Mutating a helical minibinder against a chagasin domain protein

The target, a proteinase inhibitor I42 chagasin domain-containing protein from Pseudomonadota, has this sequence: MDSPSLSIRSTASKRELVFSQRQDERFHVELKGFEVSASTDVWAYTDAAGLNNLFQELGSLDKPWQGDRSWGAIEGDFSLSATCTSLGSVTFRVKIRGAQGAPEEWEVSAGLVIEFGQLEQIARSSNAFFCT

The starting binder has this sequence: HLSPREQKRMIALLEREFNRIANQLRAALAASEAGDKSPAIKQRIRSLKEQLAATHFRLKAVQAQ

Co-folded model of the target and the binder:
């Protein structure tokens, strides 16, 4: 195992969101481990820093926030939205789509729960994944 | 083969075209999320993705000259 990856594991289930195979403006995303599995290759084009910027913003917050903070790939095949309760329960809403416009088109939308205190480490891991 | 001035102008034009296509794709994806499941919107999304990739390729080629 020599490829860097970014893994976010749920505190409520075995669900895991994994980013891997980063090269240039592309990466692989996979949701797995609990009830549903889905993956796709993402091409972020000129917004290649956008997902890392989201994780850095979340990791910089000193207390739970109101509303959504999100990022989505230009082609609509992946998006991530983060909300937080006042007690620091963070939900990532993960959306993955494939085969858009074809007969076998599919989509998955699932929540992944973590604690607010994990956001700083996720930001560090994201920086390591996207900036190396 | 382009002069530096021509290269700069072409990059600017391609960046504007890329952004226009990206905005159209966002609007089409938003329409699909809002309930438009017609073959026409699906074909528009596919066409816009092809145009986005083509414009991006041209931009990278000019930048790498």
């Amino acid at each position: 195992m020599d490829s860097p990856s970014l893994s976010i594991r749920s505190t409520a289930s075995k669900r895991e969101l994994v980013f891997s195979q980063r090269q240039d403006e592309r990466f692989h995303v996979e949701l797995k481990g609990f009830e549903v599995s889905a993956s796709t290759d993402v091409w972020a084009y000129t917004d290649a820093a956008g997902l890392n910027n989201l994780f850095q913003e979340l990791g910089s917050l000193d207390k739970p926030w109101q509303g959504d903070r999100s990022w989505g790939a230009i082609e609509g095949d992946f998006s991530l939205s983060a909300t937080c309760t006042s007690l620091g329960s963070v939900t990532f809403r993960v959306k993955i789509r494939g085969a858009q416009g074809a007969p076998e088109e599919w989509e998955v939308s699932a929540g992944l729960v973590i604690e607010f205190g994990q956001l700083e480490q996720i930001a560090r891991s994201s920086n390591a994944f996207f900036c190396t | 083969h382009l002069s530096p001035r021509e290269q700069k102008r072409m990059i600017a034009l391609l960046e504007r075209e890329f952004n226009r296509i990206a905005n159209q794709l966002r609007a089409a994806l938003a329409a699909s999320e809002a309930g438009d499941k017609s073959p026409a919107i699906k074909q528009r999304i596919r066409s816009l993705k092809e145009q986005l990739a083509a414009t991006h390729f041209r931009l990278k080629a000019v930048q790498a000259q």

The site combines the target's strand residues Trp43, Arg97, Gly98 and Trp106 with its loop residues Glu25, Tyr45, Thr46, Ile74, Glu75, Gln100, Gly101 and Glu105. It offers aromatic and aliphatic surfaces alongside several charges. All structures and binding changes here are computational predictions, not observations.

The binder presents two helices. On helix 1, Phe18, Leu25 and Glu33 meet the target, and on helix 2, Lys42, Arg46, Lys49, Leu52, Ala53, His56 and Lys60 do. Each mutant is made from the current lead, initially the starting binder, and compared with it. Mutations always refer to the binder.

What happens with F18E, K42R and K60Y? Predicted binding is far weaker, and the model cannot place the binder reliably. In the lead, Phe18 covers the target's Tyr45 and Ile74, Lys42 rests on its Gly101, and Lys60 forms a salt bridge with its Glu25. Arginine preserves the charge at 42, so a carboxylate on the hydrophobic patch and the loss of the salt bridge are likelier causes.

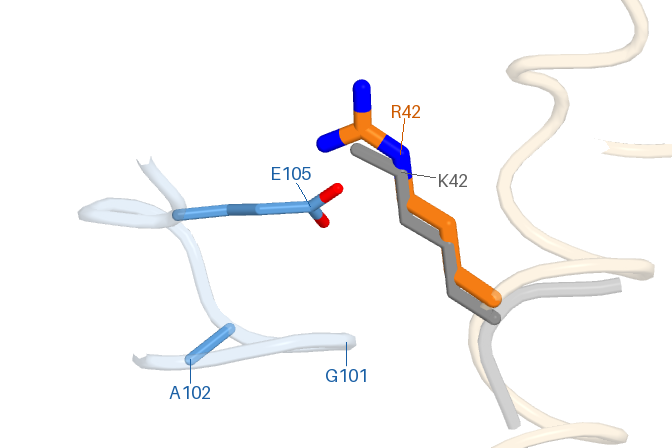
K42R near the target's Gly101, Ala102 and Glu105, with the old side chain gray, the new one orange and target residues blue. Only one of the repeated predictions is pictured each time, with dashes for its possible hydrogen bonds; the description keeps to bonds found in a majority of the models.

How do F18T, R46A and L52D fare? The mutant ranks far worse, with no dependable pose. Phe18 and Leu52 share the target's Tyr45 and Ile74, a surface that small threonine and charged aspartate probably cover poorly. Alanine also removes the long side chain that lay against the target's Gly101.

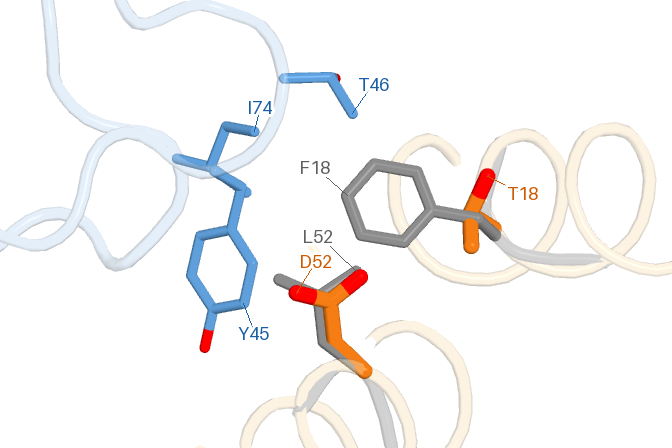
L52D and F18T, laid onto the lead's pose, with the target's Tyr45, Thr46 and Ile74.

What about L29Q, R46M and K60P? This mutant underperforms in silico. Leu29 only grazes the target, whereas Gln29 hydrogen bonds to the backbone of target Glu75, and Met46 keeps the contact with target Gly101. Pro60, however, gives up the salt bridge and may distort helix 2, which could outweigh the new bond.

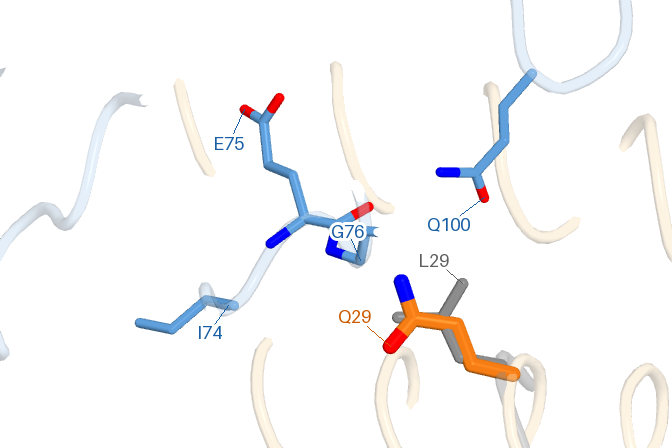
L29Q beside the target's Ile74, Glu75, Gly76 and Gln100.

What follows from F18Y, L25F, R46F and A53K? Predicted binding is much weaker, and the pose is uncertain. The original residues lie against the target's Tyr45, Ile74, Gly101 and Trp43. Extra bulk at 18, 25 and 53 might crowd the interface, but no single mutation can be blamed.

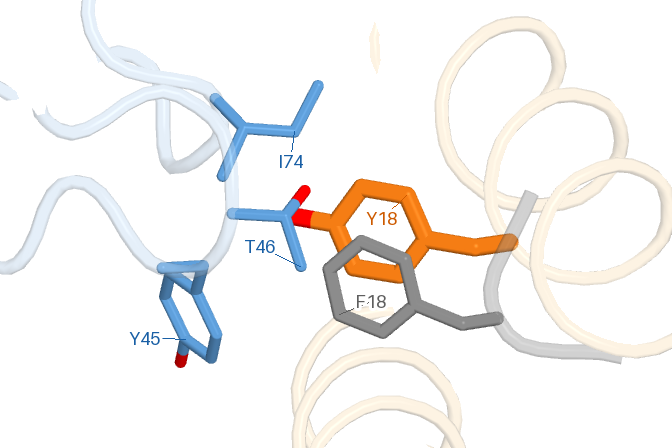
F18Y with the target's Tyr45, Thr46 and Ile74.

How does the binder respond to L25V, R46V and L52F? It ranks far worse and has no convincing placement. Both leucines touch target Ile74 in the lead, so shortening one and enlarging the other may spoil the fit. Valine, which branches close to the backbone, also favors helices less than leucine or arginine does.

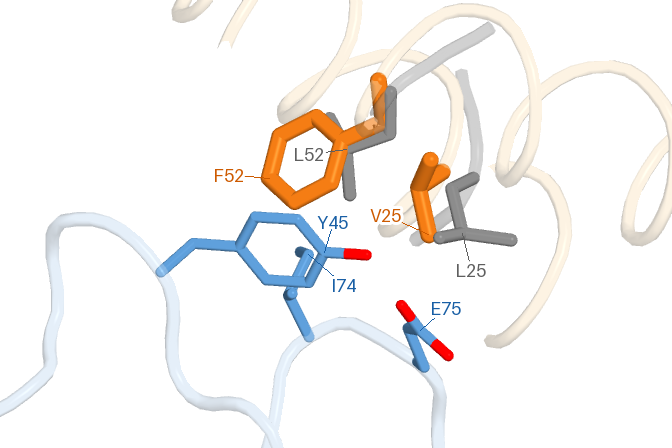
L52F and L25V with the target's Tyr45, Ile74 and Glu75.

Where do L29Q, R46N and A53I leave it? Predicted binding is weaker. Gln29 again bonds to the backbone of target Glu75. Ile53 extends alanine's contact with target Trp43 to Tyr45, and the binder's Phe57 also reaches that tryptophan. The shorter Asn46 only brushes target Gln100 and Gly101, but otherwise the contacts do little to explain the decline.

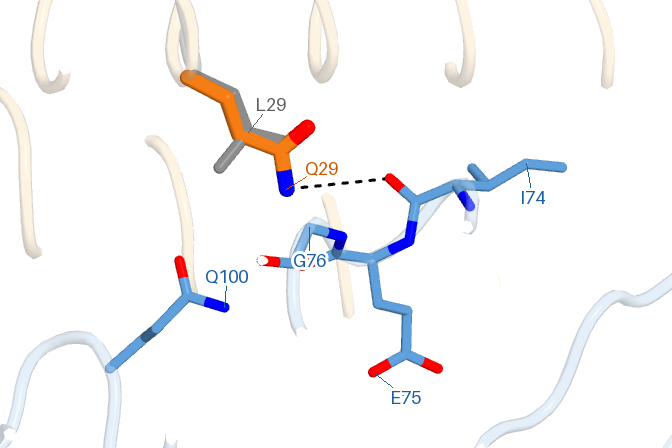
L29Q next to the target's Ile74, Glu75, Gly76 and Gln100.

What is the effect of F18M, A22L, L29F and A53P? The mutant ranks worse. Met18 trades target Ile74 for Thr46, while Leu22 settles on Ile74 and Phe29 on the target's Glu75 and Gly76. The binder's Arg26 gains a salt bridge to target Asp47. Pro53 still touches target Trp43, but Lys42 loses its contact and His56 its hydrogen bond to target Glu25, perhaps because proline disturbs their helix.

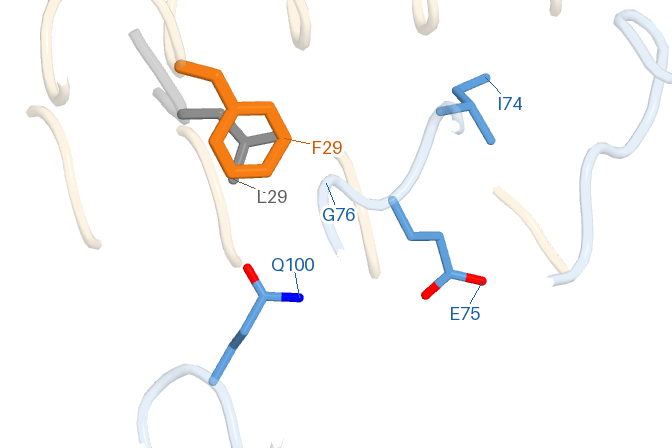
L29F with the target's Ile74, Glu75, Gly76 and Gln100.

How do F18H, E33Q and L52V compare? They underperform in silico. His18 stays on target Tyr45 and hydrogen bonds to Thr46 but leaves Ile74, while Val52 keeps leucine's partners. Neutral Gln33 lies against target Arg97, giving up glutamate's salt bridge along with a possible repulsion from target Glu107. The lost bridge and more polar ring may cost more than new contacts, including Arg26 pairing with target Asp47, return.

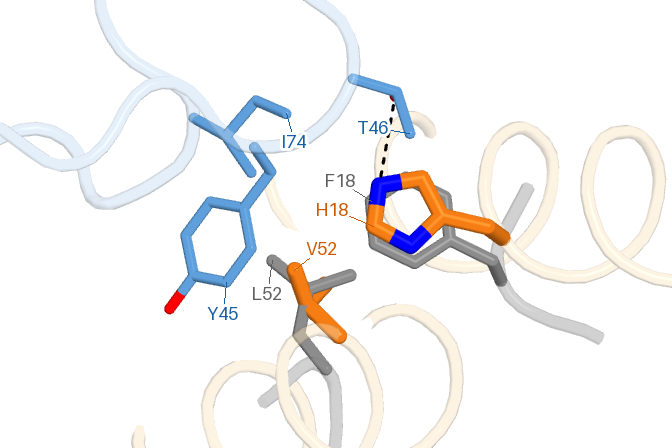
F18H and L52V with the target's Tyr45, Thr46 and Ile74.

What do L25V, L29N and K60F do? Predicted binding is weaker. Val25 scarcely reaches target Ile74, although the binder's Ala22 now touches it. Asn29 bonds to the backbone of target Glu75, and Phe60 finds no lasting partner in place of the salt bridge. Here too, a backbone bond at 29 apparently cannot offset changes elsewhere.

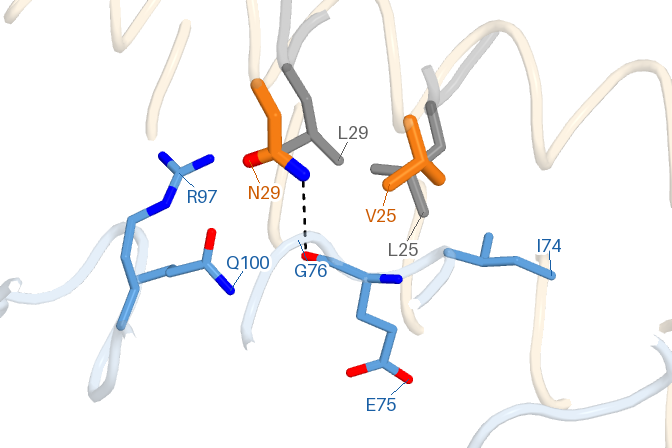
L29N and L25V with the target's Ile74, Glu75, Gly76, Arg97 and Gln100.

What comes of L29F, R46S and K49N? The mutant ranks far worse, and its pose is unreliable. Lys49 normally lies along target Glu75 and bonds to its backbone, which asparagine may be too short to do. Ser46 likewise has less reach toward target Gly101. Phe29 was accommodated in an earlier pose, so suspicion falls more on the shortened pair.

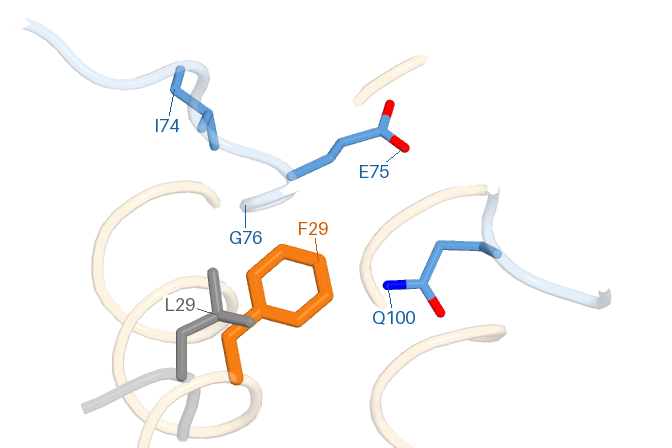
L29F near the target's Ile74, Glu75, Gly76 and Gln100.

And A22K, A53N and K60L? This combination underperforms in silico. Lys22 rests on target Ile74, which alanine only skimmed, and Asn53 remains on target Trp43, so both bring polar groups to hydrophobic surfaces. Leu60 cannot pair with target Glu25, another possible cost.

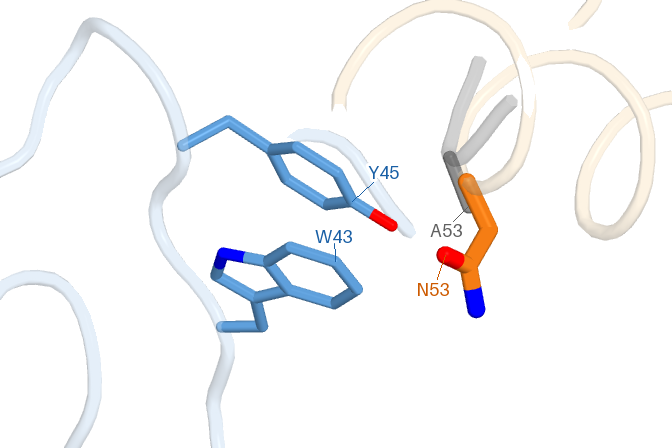
A53N with the target's Trp43 and Tyr45.

How do K42S, R46L, K49R and H56K turn out? Predicted binding is far weaker, with no trustworthy pose. All of these alter helix 2, which runs from the target's Gly101 past Glu75 to Glu25. His56 both bonds to that Glu25 and lies against the target's Trp43 and Tyr45, a double role that flexible lysine may fill poorly.

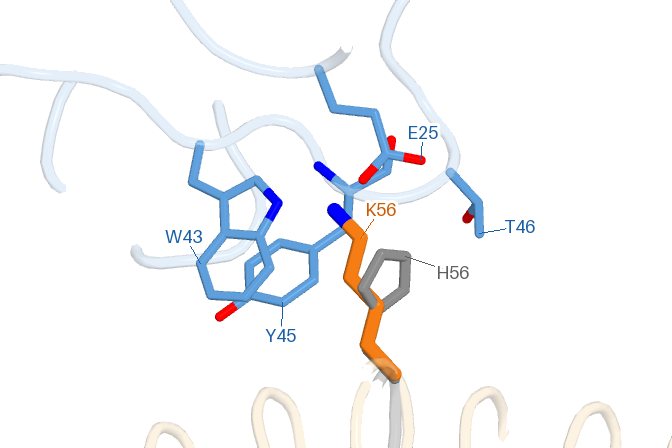
H56K, laid onto the lead's pose, with the target's Glu25, Trp43, Tyr45 and Thr46.

What results from L25E, K42R, H56Q and K60M? The mutant ranks far worse, and the model settles on no clear arrangement. A carboxylate replaces the leucine on target Ile74, near the acidic Glu75, and both binder partners of target Glu25 change. Either could be harmful, and the conservative swap at 42 cannot be judged separately.

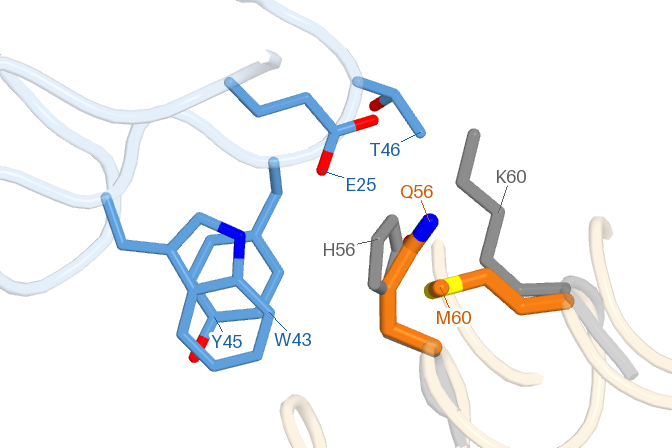
H56Q and K60M, laid onto the lead's pose, with the target's Glu25, Trp43, Tyr45 and Thr46.

What happens with E33W, H56N and K60N? This mutant outperforms the lead in silico and replaces it, carrying all three mutations forward. Trp33 lies against target Arg97, exchanging a salt bridge for packing and removing the negative charge near target Glu107. Asn56 leaves target Trp43 but keeps the Glu25 bond and Tyr45 contact, and adds a bond to the Thr46 backbone. Asn60 also hydrogen bonds to target Glu25, so a charge here seems dispensable.

Elsewhere, target Ile74 loses the binder's Leu25 and Leu52 but gains Ala22, while target Glu75 gains packing from Leu29 and a salt bridge from Lys49. The credit belongs to the mutations as a set.

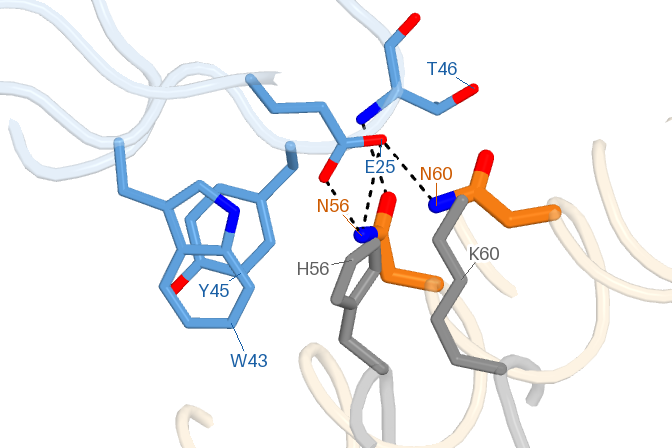
H56N and K60N with the target's Glu25, Trp43, Tyr45 and Thr46.

How do N56H, F57L and N60K fare? The mutant ranks far worse than the current lead. His56 and Lys60 recover their original interactions with target Glu25, but the bond to the target's Thr46 backbone disappears, as do the contacts of binder Ala22 and Leu59. Since Trp33 remains, the asparagines probably matter. Yet F57L could contribute, even though neither side chain at 57 holds a steady target contact here.

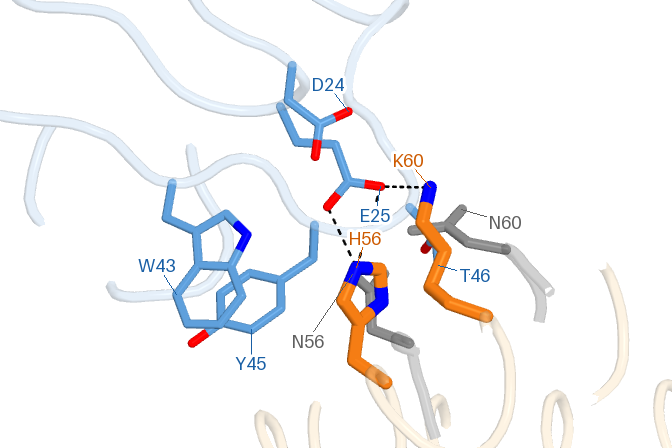
N56H and N60K with the target's Asp24, Glu25, Trp43, Tyr45 and Thr46.

What about A22L, N56Y and L59N? Predicted binding is much weaker, and the binder shifts. Tyr56 abandons asparagine's bonds for the target's Asp24 and Trp43, Asn59 loses leucine's contact with target Thr46, and Leu22 spans target Tyr45 and Ile74. Phe18 leaves that isoleucine, and the binder's loop residue Lys37 loses its salt bridge to target Glu105. The larger side chains may push the helices out of position.

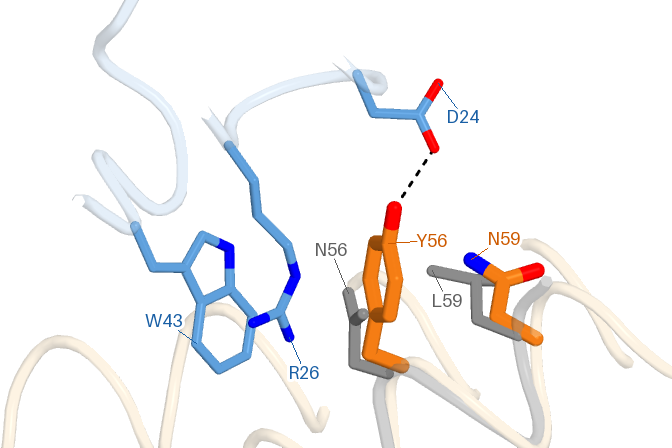
N56Y and L59N, with the old binder laid onto the new pose, beside the target's Asp24, Arg26 and Trp43.

What is the effect of A22P, K37R and L52F? The mutant underperforms by a wide margin in silico, again with a shifted pose. Pro22 moves from target Ile74 to Tyr45 and Thr46, and Phe52 reaches target Trp43 as well as Tyr45. Arg37 only brushes target Gln100 instead of pairing with Glu105. Despite new contacts from the binder's Leu25 and Arg26, Phe18 comes off its patch, possibly because proline bends helix 1 or the new ring needs more room.

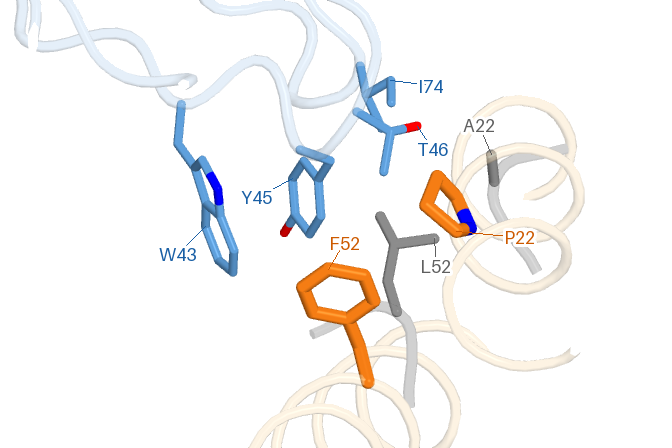
L52F and A22P with the target's Trp43, Tyr45, Thr46 and Ile74.

How do R20G, R26M, I41M and A54S compare? Predicted binding is stronger, and all four are kept in the new lead. Met26 packs against target Ile74, which arginine hardly touched, and its nonpolar side chain plausibly suits that surface. Positions 20, 41 and 54 have no lasting target contact before or after, though indirect effects cannot be excluded.

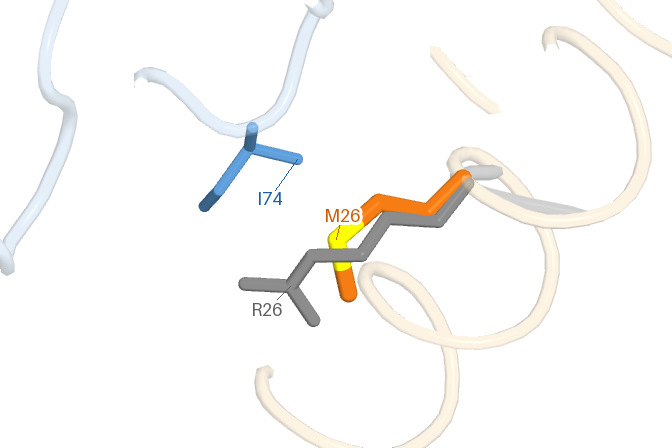
R26M with the target's Ile74.

This mutant is the best overall, ranking far better than the starting binder, with a confidently predicted interface. It carries R20G, R26M, E33W, I41M, A54S, H56N and K60N.

Its sequence is: HLSPREQKRMIALLEREFNGIANQLMAALAASWAGDKSPAMKQRIRSLKEQLASTNFRLNAVQAQ

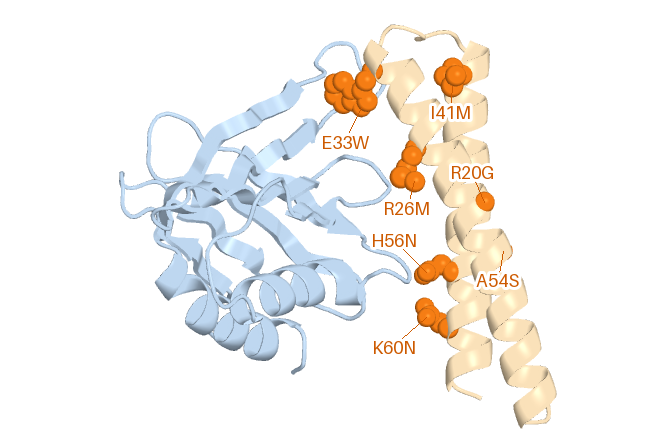
The final complex, with the target pale blue, the binder pale orange and side chains that differ from the start as orange spheres.

For this target, the predictions favor nonpolar cover over its aromatic and aliphatic patch: binder Phe18 on Tyr45 and Ile74, Ala22 and Met26 on Ile74, Leu52 on Tyr45, and Ala53 on Trp43. Binder Leu59 adds packing on target Thr46, and Trp33 spreads over the target's Arg97, Gln100 and Glu105. The target's acids are met by binder Lys37 at Glu105, Lys49 and Leu29 at Glu75, and the short amides Asn56 and Asn60 at Glu25, with Asn56 also bonding to the Thr46 backbone.

Because mutations came in groups, the cautions are inferences. The predictions disfavor acidic residues on the hydrophobic patch, replacing Phe18, bulkier rings at 52 or 56, prolines within the helices, and side chains at 60 that leave target Glu25 without their hydrogen bond or salt bridge.